User: The target is a Bradyrhizobium sensor histidine kinase, possibly just one domain: AVDRSSRLVRQLLTIARLDSETVDAPLAPVAVGPILEEIVAATPRHERTTVTIDSSVRAMVLNTNADCLQLALRNLHENAMQYTSEGRVVWMARGNAIAIEDEGPGIPADELDQIGKRFFRGRLRSPVGSGLGLAIVKLALARVGAKLTISNREGRSGTRSELTFDV

The starting minibinder is: SDEEEERLFEKVEEAFEDFLDAREEAIREILRRRGGGGDEEFDEDNLNIDLDEEEEEELAKAMRKPLRRLRRAVHEYERYVRRKRAAQ

Predicted starting complex, target first:
Amino acid sequence: AVDRSSRLVRQLLTIARLDSETVDAPLAPVAVGPILEEIVAATPRHERTTVTIDSSVRAMVLNTNADCLQLALRNLHENAMQYTSEGRVVWMARGNAIAIEDEGPGIPADELDQIGKRFFRGRLRSPVGSGLGLAIVKLALARVGAKLTISNREGRSGTRSELTFDV
Amino acid sequence: SDEEEERLFEKVEEAFEDFLDAREEAIREILRRRGGGGDEEFDEDNLNIDLDEEEEEELAKAMRKPLRRLRRAVHEYERYVRRKRAAQ
Repeated sequence: AVDRSSRLVRQLLTIARLDSETVDAPLAPVAVGPILEEIVAATPRHERTTVTIDSSVRAMVLNTNADCLQLALRNLHENAMQYTSEGRVVWMARGNAIAIEDEGPGIPADELDQIGKRFFRGRLRSPVGSGLGLAIVKLALARVGAKLTISNREGRSGTRSELTFDV
Repeated sequence: SDEEEERLFEKVEEAFEDFLDAREEAIREILRRRGGGGDEEFDEDNLNIDLDEEEEEELAKAMRKPLRRLRRAVHEYERYVRRKRAAQ
């Protein structure tokens, strides 16, 4: 079995290589639902965690790069599974954004402000996610003109990670 | 715990940090030349920077050495893990 560290290292090299290329990532219509269904089915979860792919995202089609999208979604999902020991994890869409919400402990406010900056410098000690996983997501999204936003859920515990696509 | 695996993983993390630092430095230099005085701001939180073809080639050249170092660190880690699994 391939452990998480080995997979992260391979994904890291893959995306770093692609980031260094001068050729644009090809864009095409990509159905989001099937990608998420495959990711959810392939990712172990704690027995007390439930995972839902909302109908809003299940029907979503994006003009993007399928490999970059899959890489970003997989790493975000794995983070949610790693740091959610119980409760709901929900994939959903709103407008041109895809989001994953969990019912975990959330992120202290002072750490939220630092996440994007510190993750790219490799000093990640937060239980929210590994620095490599989030860095992989940010590089993959950069290739397709998308952005990552991480916040706490309004009025309840848990984290929301949102991918916002241009157009 | 496996101290050698941890050490090699840390080397991958360090090489990746160096890769990101080199990437930021290269982009800052490109933007500085656009503005003639560095008026354009590099957003550390948003890596989505529109570069023209010449600028993309410049970035790719700057990243060749950092990428080579990262690849070497990754291969060293993978070689160790592969040998460890074969011994089990």

Where does it sit?

Advisor: Its two helices lie against a hydrophobic target surface including Val9, Leu12, Leu13, Leu132 and Leu139, while its connecting loop reaches the target's Lys117 and Ala142. All structures and binding effects here are model predictions, not experimental findings.

User: What does the first round, Asn48→Gln/Ala60→Ser, do to the binder?

Advisor: It gives a better predicted binder, which becomes the working design. The longer Gln48 stays against target Ala142 and hydrogen-bonds to the backbone of Ala146. Ser60 adds a hydroxyl that bonds to the target's Ser20 backbone, which alanine only grazed. Either bond could explain the gain.

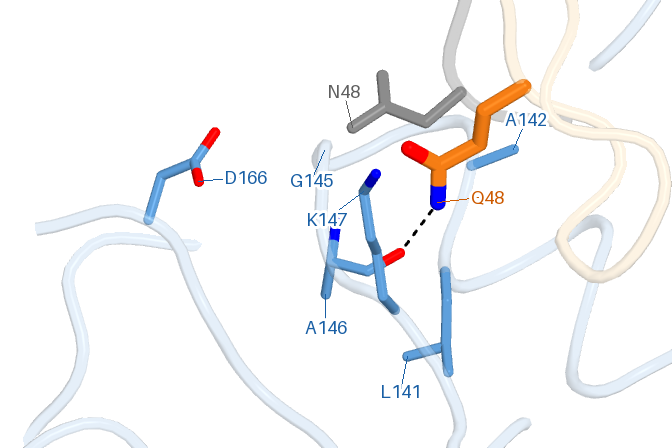
Asn48→Gln near target Ala142 and Ala146, with the old side chain gray, the new one orange and target residues blue. Only one of the repeated predictions is pictured each time, with dashes for its possible hydrogen bonds; the text goes by what most predictions agree on, which may be fewer bonds.

User: And Leu47→Gln/Glu56→His?

Advisor: Predicted binding is about the same, so the working design stays. Gln47 gives up leucine's packing against target Lys138 and Leu139. His56 removes a negative charge near target Asp24 and bonds to the Thr22 backbone. Loss and gain may cancel.

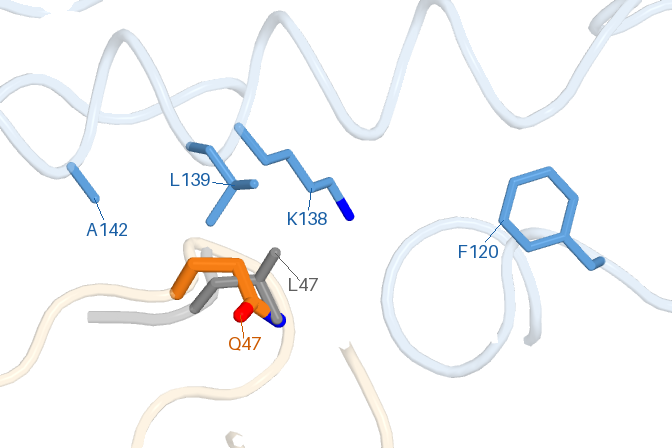
Leu47→Gln near target Lys138, Leu139 and Ala142.

User: What about Val74→Ile/Glu78→Leu?

Advisor: That is a poorer predicted binder, and is dropped. Ile74 additionally reaches target Leu12, and Leu78 settles against Val9 and Arg10. However, the binder's first helix loses contact with target Val9, Ala16 and Leu132, so extra bulk on the second helix may displace it.

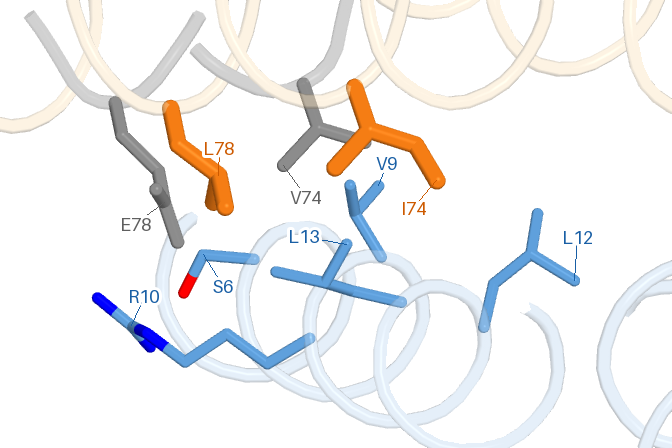
Val74→Ile/Glu78→Leu beside target Val9, Arg10, Leu12 and Leu13.

User: How does Arg28→Ala/Arg71→Trp fare?

Advisor: It is set aside as a far poorer predicted binder. Trp71 lies against target Leu13 as arginine did, and neither residue at 28 consistently touches the target. Binder Asp43 loses its salt bridge to target Lys147, but the contacts hardly explain so large a drop.

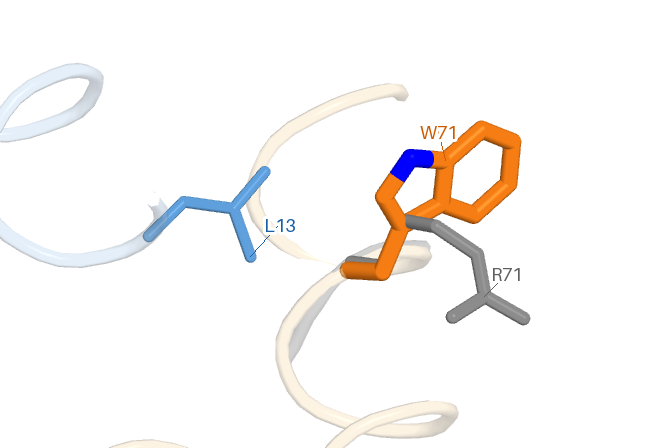
Arg71→Trp beside target Leu13.

User: Glu13→Ile/Phe16→Leu?

Advisor: The result is a poorer predicted binder and is not kept. Ile13 trades glutamate's contacts with target Ser130 and Leu132 for Leu124 and Arg125. Leu16 keeps target Leu12 and gains Leu124, but loses Leu132, Ala135 and Leu139. Leucine may be too small to span the patch that the ring covered.

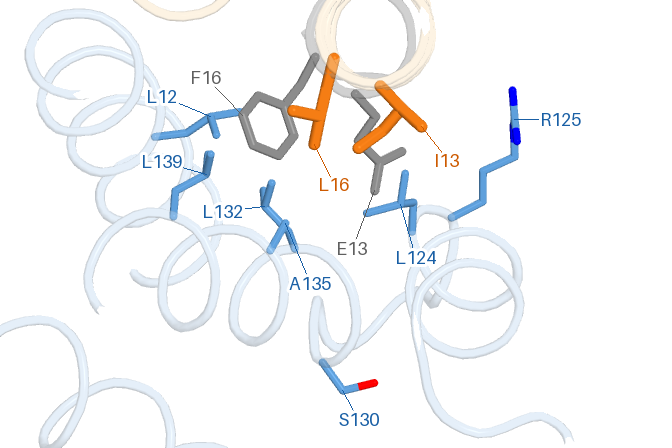
Glu13→Ile/Phe16→Leu among target Leu12, Leu124, Leu132 and Leu139.

User: What happens with Arg71→Gly/Tyr77→Asp?

Advisor: It makes a comparable predicted binder, leaving the working design unchanged. Arg71 rested against target Leu13 and Tyr77 against Val9, while their replacements only brush those residues. Both original contacts seem dispensable.

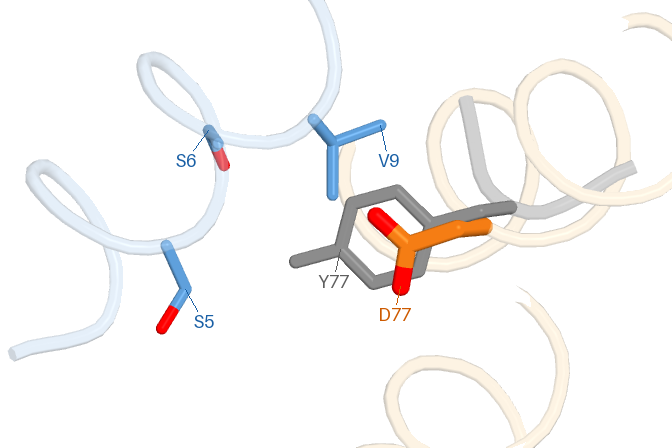
Tyr77→Asp near target Ser5, Ser6 and Val9.

User: And Leu47→Tyr/Gln48→Asn?

Advisor: This poorer predicted binder is discarded. Tyr47 keeps leucine's contacts and adds target Phe120, but the shorter Asn48 loses the bond to the target's Ala146 backbone. Salt bridges to target Arg118 and Lys147 also disappear. The shorter reach at 48 is a plausible cause.

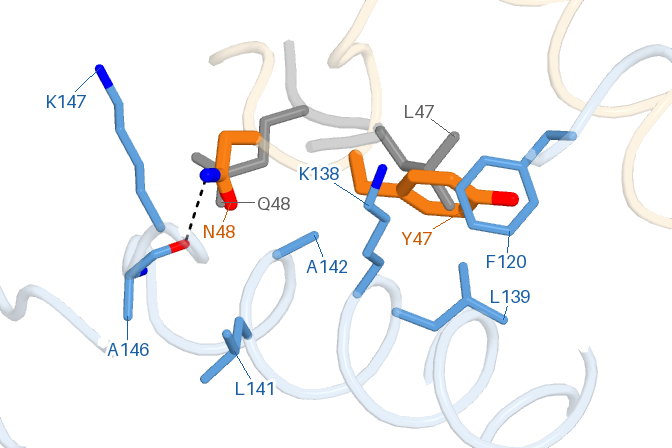
Leu47→Tyr/Gln48→Asn near target Phe120, Leu139, Ala142 and Ala146.

User: What about Arg23→Met/Arg28→Thr?

Advisor: The pair yields a far poorer predicted binder and is dropped. The binder can no longer be placed reliably, so new contacts are unknown. Arg23 lay against target Leu139 and paired with Asp19, a charge pairing methionine cannot make. Arg28 could also matter indirectly, since both variants replacing it fare badly.

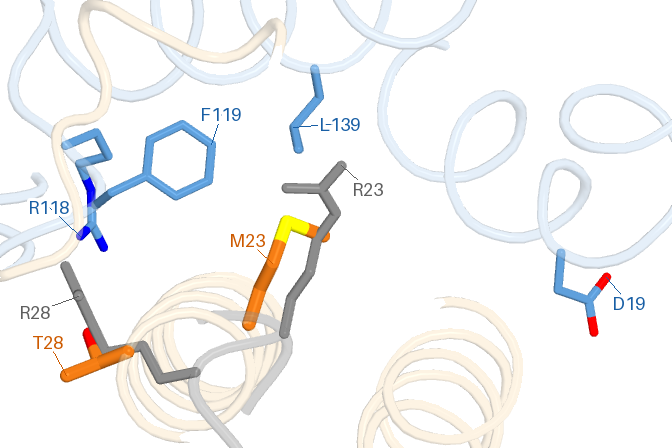
Arg23→Met/Arg28→Thr with target Asp19, Arg118, Phe119 and Leu139.

User: How about Glu17→Leu/Leu47→Tyr?

Advisor: This is a better predicted binder and the new working design. Glu17 had no lasting partner, whereas Leu17 nestles against target Phe119 and Arg121. Tyr47 retains the target's Lys138 and Leu139, adds Arg118 and bonds to the Phe119 backbone. Binder Glu14, Asp18 and Asp21 now pair with target Arg121. Together, the edits seem to secure this target loop.

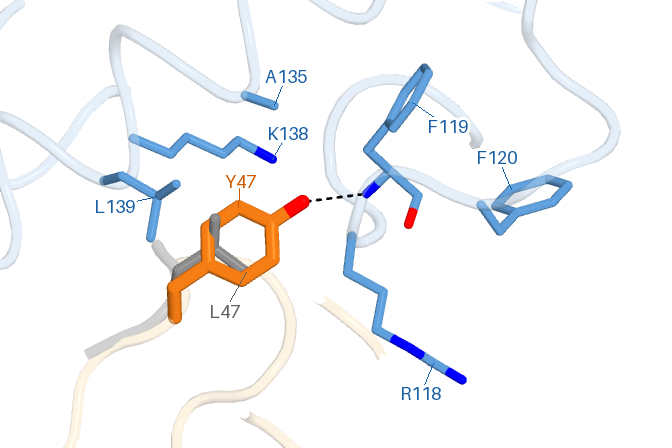
Leu47→Tyr among target Arg118, Phe119, Lys138 and Leu139.

User: Gln48→His/Leu70→Ile?

Advisor: A poorer predicted binder results, so neither edit stays. Ile70 meets target Leu13 just as leucine did. His48 bonds to the backbone of target Ala142 instead of Ala146, and binder Asp45 and Tyr47 lose their bonds to the target's Arg118 and Phe119. The ring may pull the binder's loop out of position.

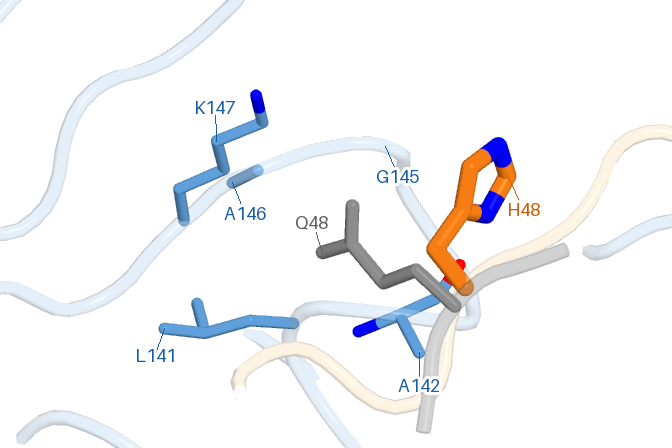
Gln48→His near target Ala142, Ala146 and Lys147.

User: What does Glu13→Ile/Glu56→Tyr do?

Advisor: It produces a better predicted binder, which takes over as the working design. Ile13 keeps target Leu124 but loses Leu132, and neither residue at 56 holds a target contact. Removing a charge beside hydrophobic residues may help, though the contacts alone do not explain the gain. It also casts more suspicion on Leu16 in the earlier pairing.

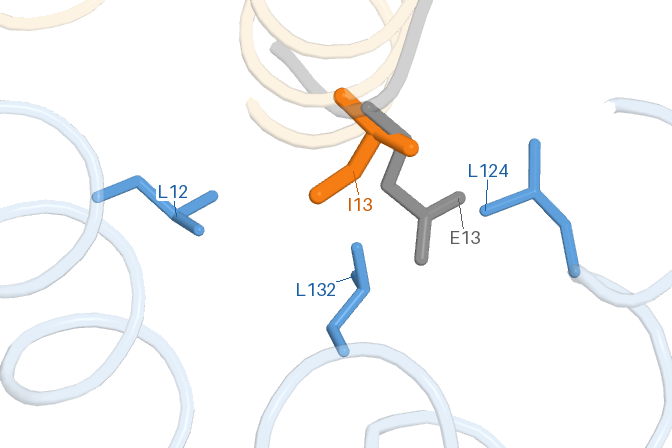
Glu13→Ile near target Leu12, Leu124 and Leu132.

User: And Phe9→Met/Glu44→Tyr?

Advisor: That is a far poorer predicted binder, and the working design stands. Met9 keeps target Ser5 and Val9 but loses Leu8. Tyr44 finds no partner, where glutamate skimmed target Arg118. Binder Glu14, Leu17 and Asp45 also lose contacts, perhaps because flexible methionine seats the helix less firmly than a ring.

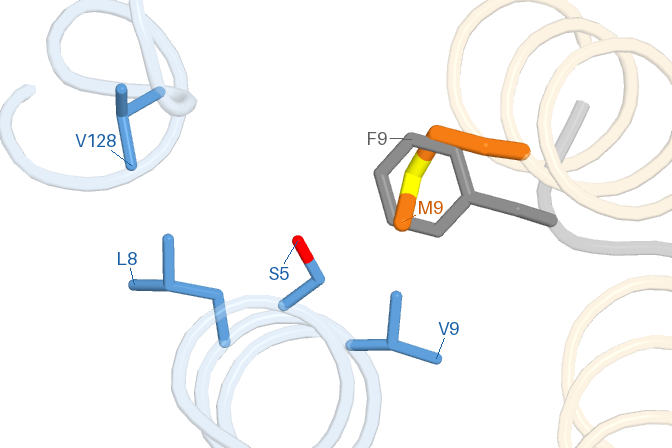
Phe9→Met near target Ser5, Leu8 and Val9.

User: What about Asp45→Glu/Asn46→Leu?

Advisor: Again the design is a far poorer predicted binder, and is dropped. Asp45 lay against target Gly116 and Lys117 and hydrogen-bonded to Arg118 and Lys138, while Asn46 was marginal. Neither replacement engages the target. Since glutamate keeps the charge, the loop's precise shape probably matters.

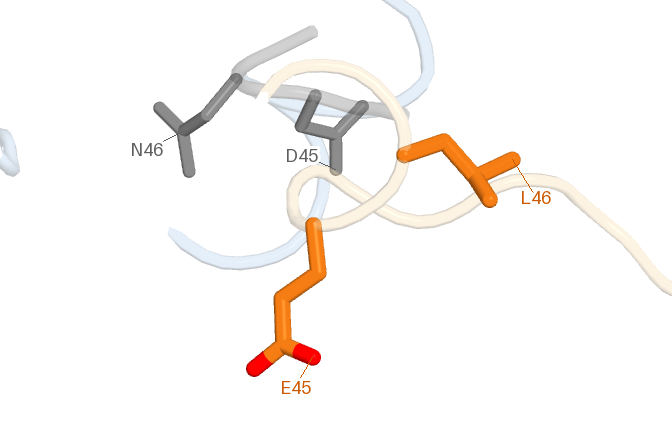
Asp45→Glu/Asn46→Leu, with the old binder laid onto the new pose and no target residue close enough to draw.

User: Leu17→Tyr/Arg23→Lys?

Advisor: These make a far poorer predicted binder and are not adopted. Tyr17 leaves leucine's niche among target Phe119, Phe120, Arg121 and Leu124 for Arg123 and Leu132, suggesting it is too large. Lys23 preserves the salt bridge to target Asp19 but loses Leu139. Binder Glu14 and Asp18 also release target Arg121.

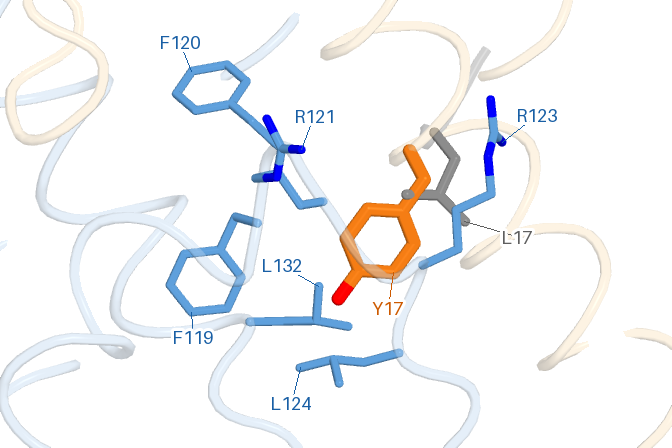
Leu17→Tyr with target Phe119, Arg121, Arg123 and Leu132.

User: How does Phe9→Gln/Glu24→Asp turn out?

Advisor: It too is left behind as a far poorer predicted binder. Polar Gln9 abandons target Ser5, Leu8 and Val9 for Pro127, while Asp24 keeps glutamate's salt bridge to target Arg118. Losing the aromatic ring is the likelier cause.

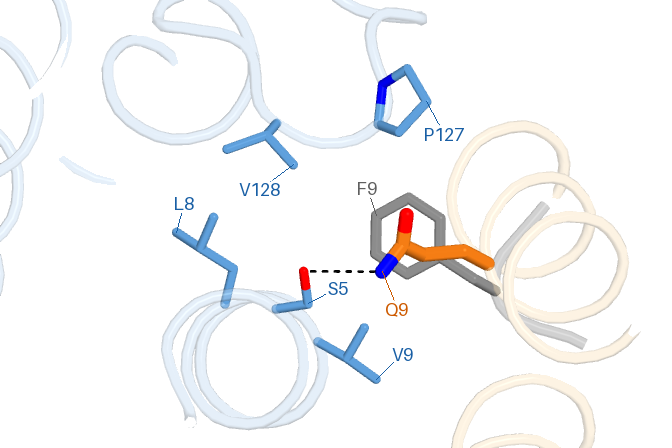
Phe9→Gln with target Ser5, Leu8, Val9 and Pro127.

User: And Glu14→Arg/Glu78→Asp?

Advisor: The design is a poorer predicted binder, so both glutamates remain. Arg14 reverses the charge that paired with target Arg121, and Asp78 appears too short to keep the salt bridge to target Arg10. Either loss could contribute.

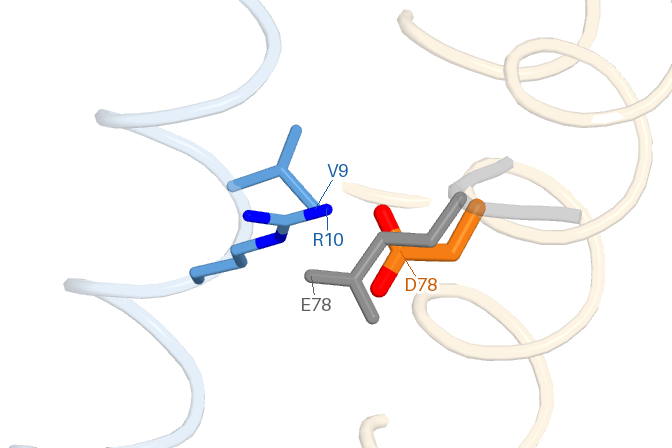
Glu78→Asp near target Val9 and Arg10.

User: What about Ser60→Thr/Met63→Thr?

Advisor: This far poorer predicted binder is not carried forward. Thr60 loses serine's bond to the target's Ser20 backbone and its contact with Thr22, while position 63 touches only lightly either way. Threonine's branched side chain is less suited to helices, so the pair may distort this stretch.

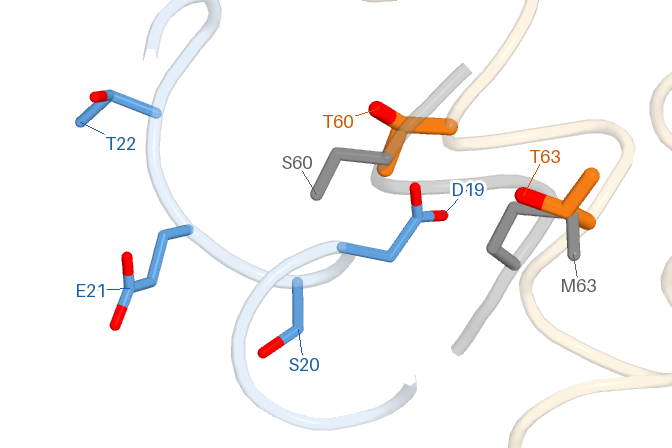
Ser60→Thr/Met63→Thr near target Asp19, Ser20 and Thr22.

User: Which design is best overall?

Advisor: The one carrying Glu13→Ile/Glu17→Leu/Leu47→Tyr/Asn48→Gln/Glu56→Tyr/Ala60→Ser is a far better predicted binder than the start, with a confidently modelled interface.

Its sequence is: SDEEEERLFEKVIEAFLDFLDAREEAIREILRRRGGGGDEEFDEDNYQIDLDEEEYEELSKAMRKPLRRLRRAVHEYERYVRRKRAAQ

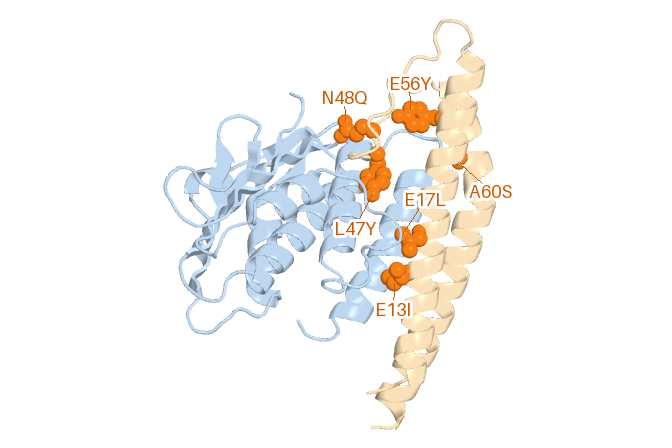
The final complex, with the target pale blue, the binder pale orange and side chains that differ from the start as orange spheres.

User: So what does this target want from a binder?

Advisor: Edits came in pairs, so individual roles are inferred. On the first helix, the predictions favor aromatic Phe9 and Phe16 against the target's hydrophobic surface, with medium-sized aliphatic Ile13 and Leu17 near target Leu124. Around them, they favor complementary charges: binder Glu14, Asp18 and Asp21 for target Arg121, and binder Arg23 for target Asp19.

In the binder's loop, they favor short, acidic Asp45, a ring with a hydroxyl at 47 and glutamine's reach at 48, all bonding to target backbone. On the second helix, small, polar Ser60 does likewise and Glu78 reaches target Arg10, while the contacts of binder Arg71 and Tyr77 look optional.

The predictions argue against replacing either phenylalanine, enlarging Leu17, reversing the charge at 14, reshaping the loop around Asp45, or adding bulk or threonines along the second helix's contact face.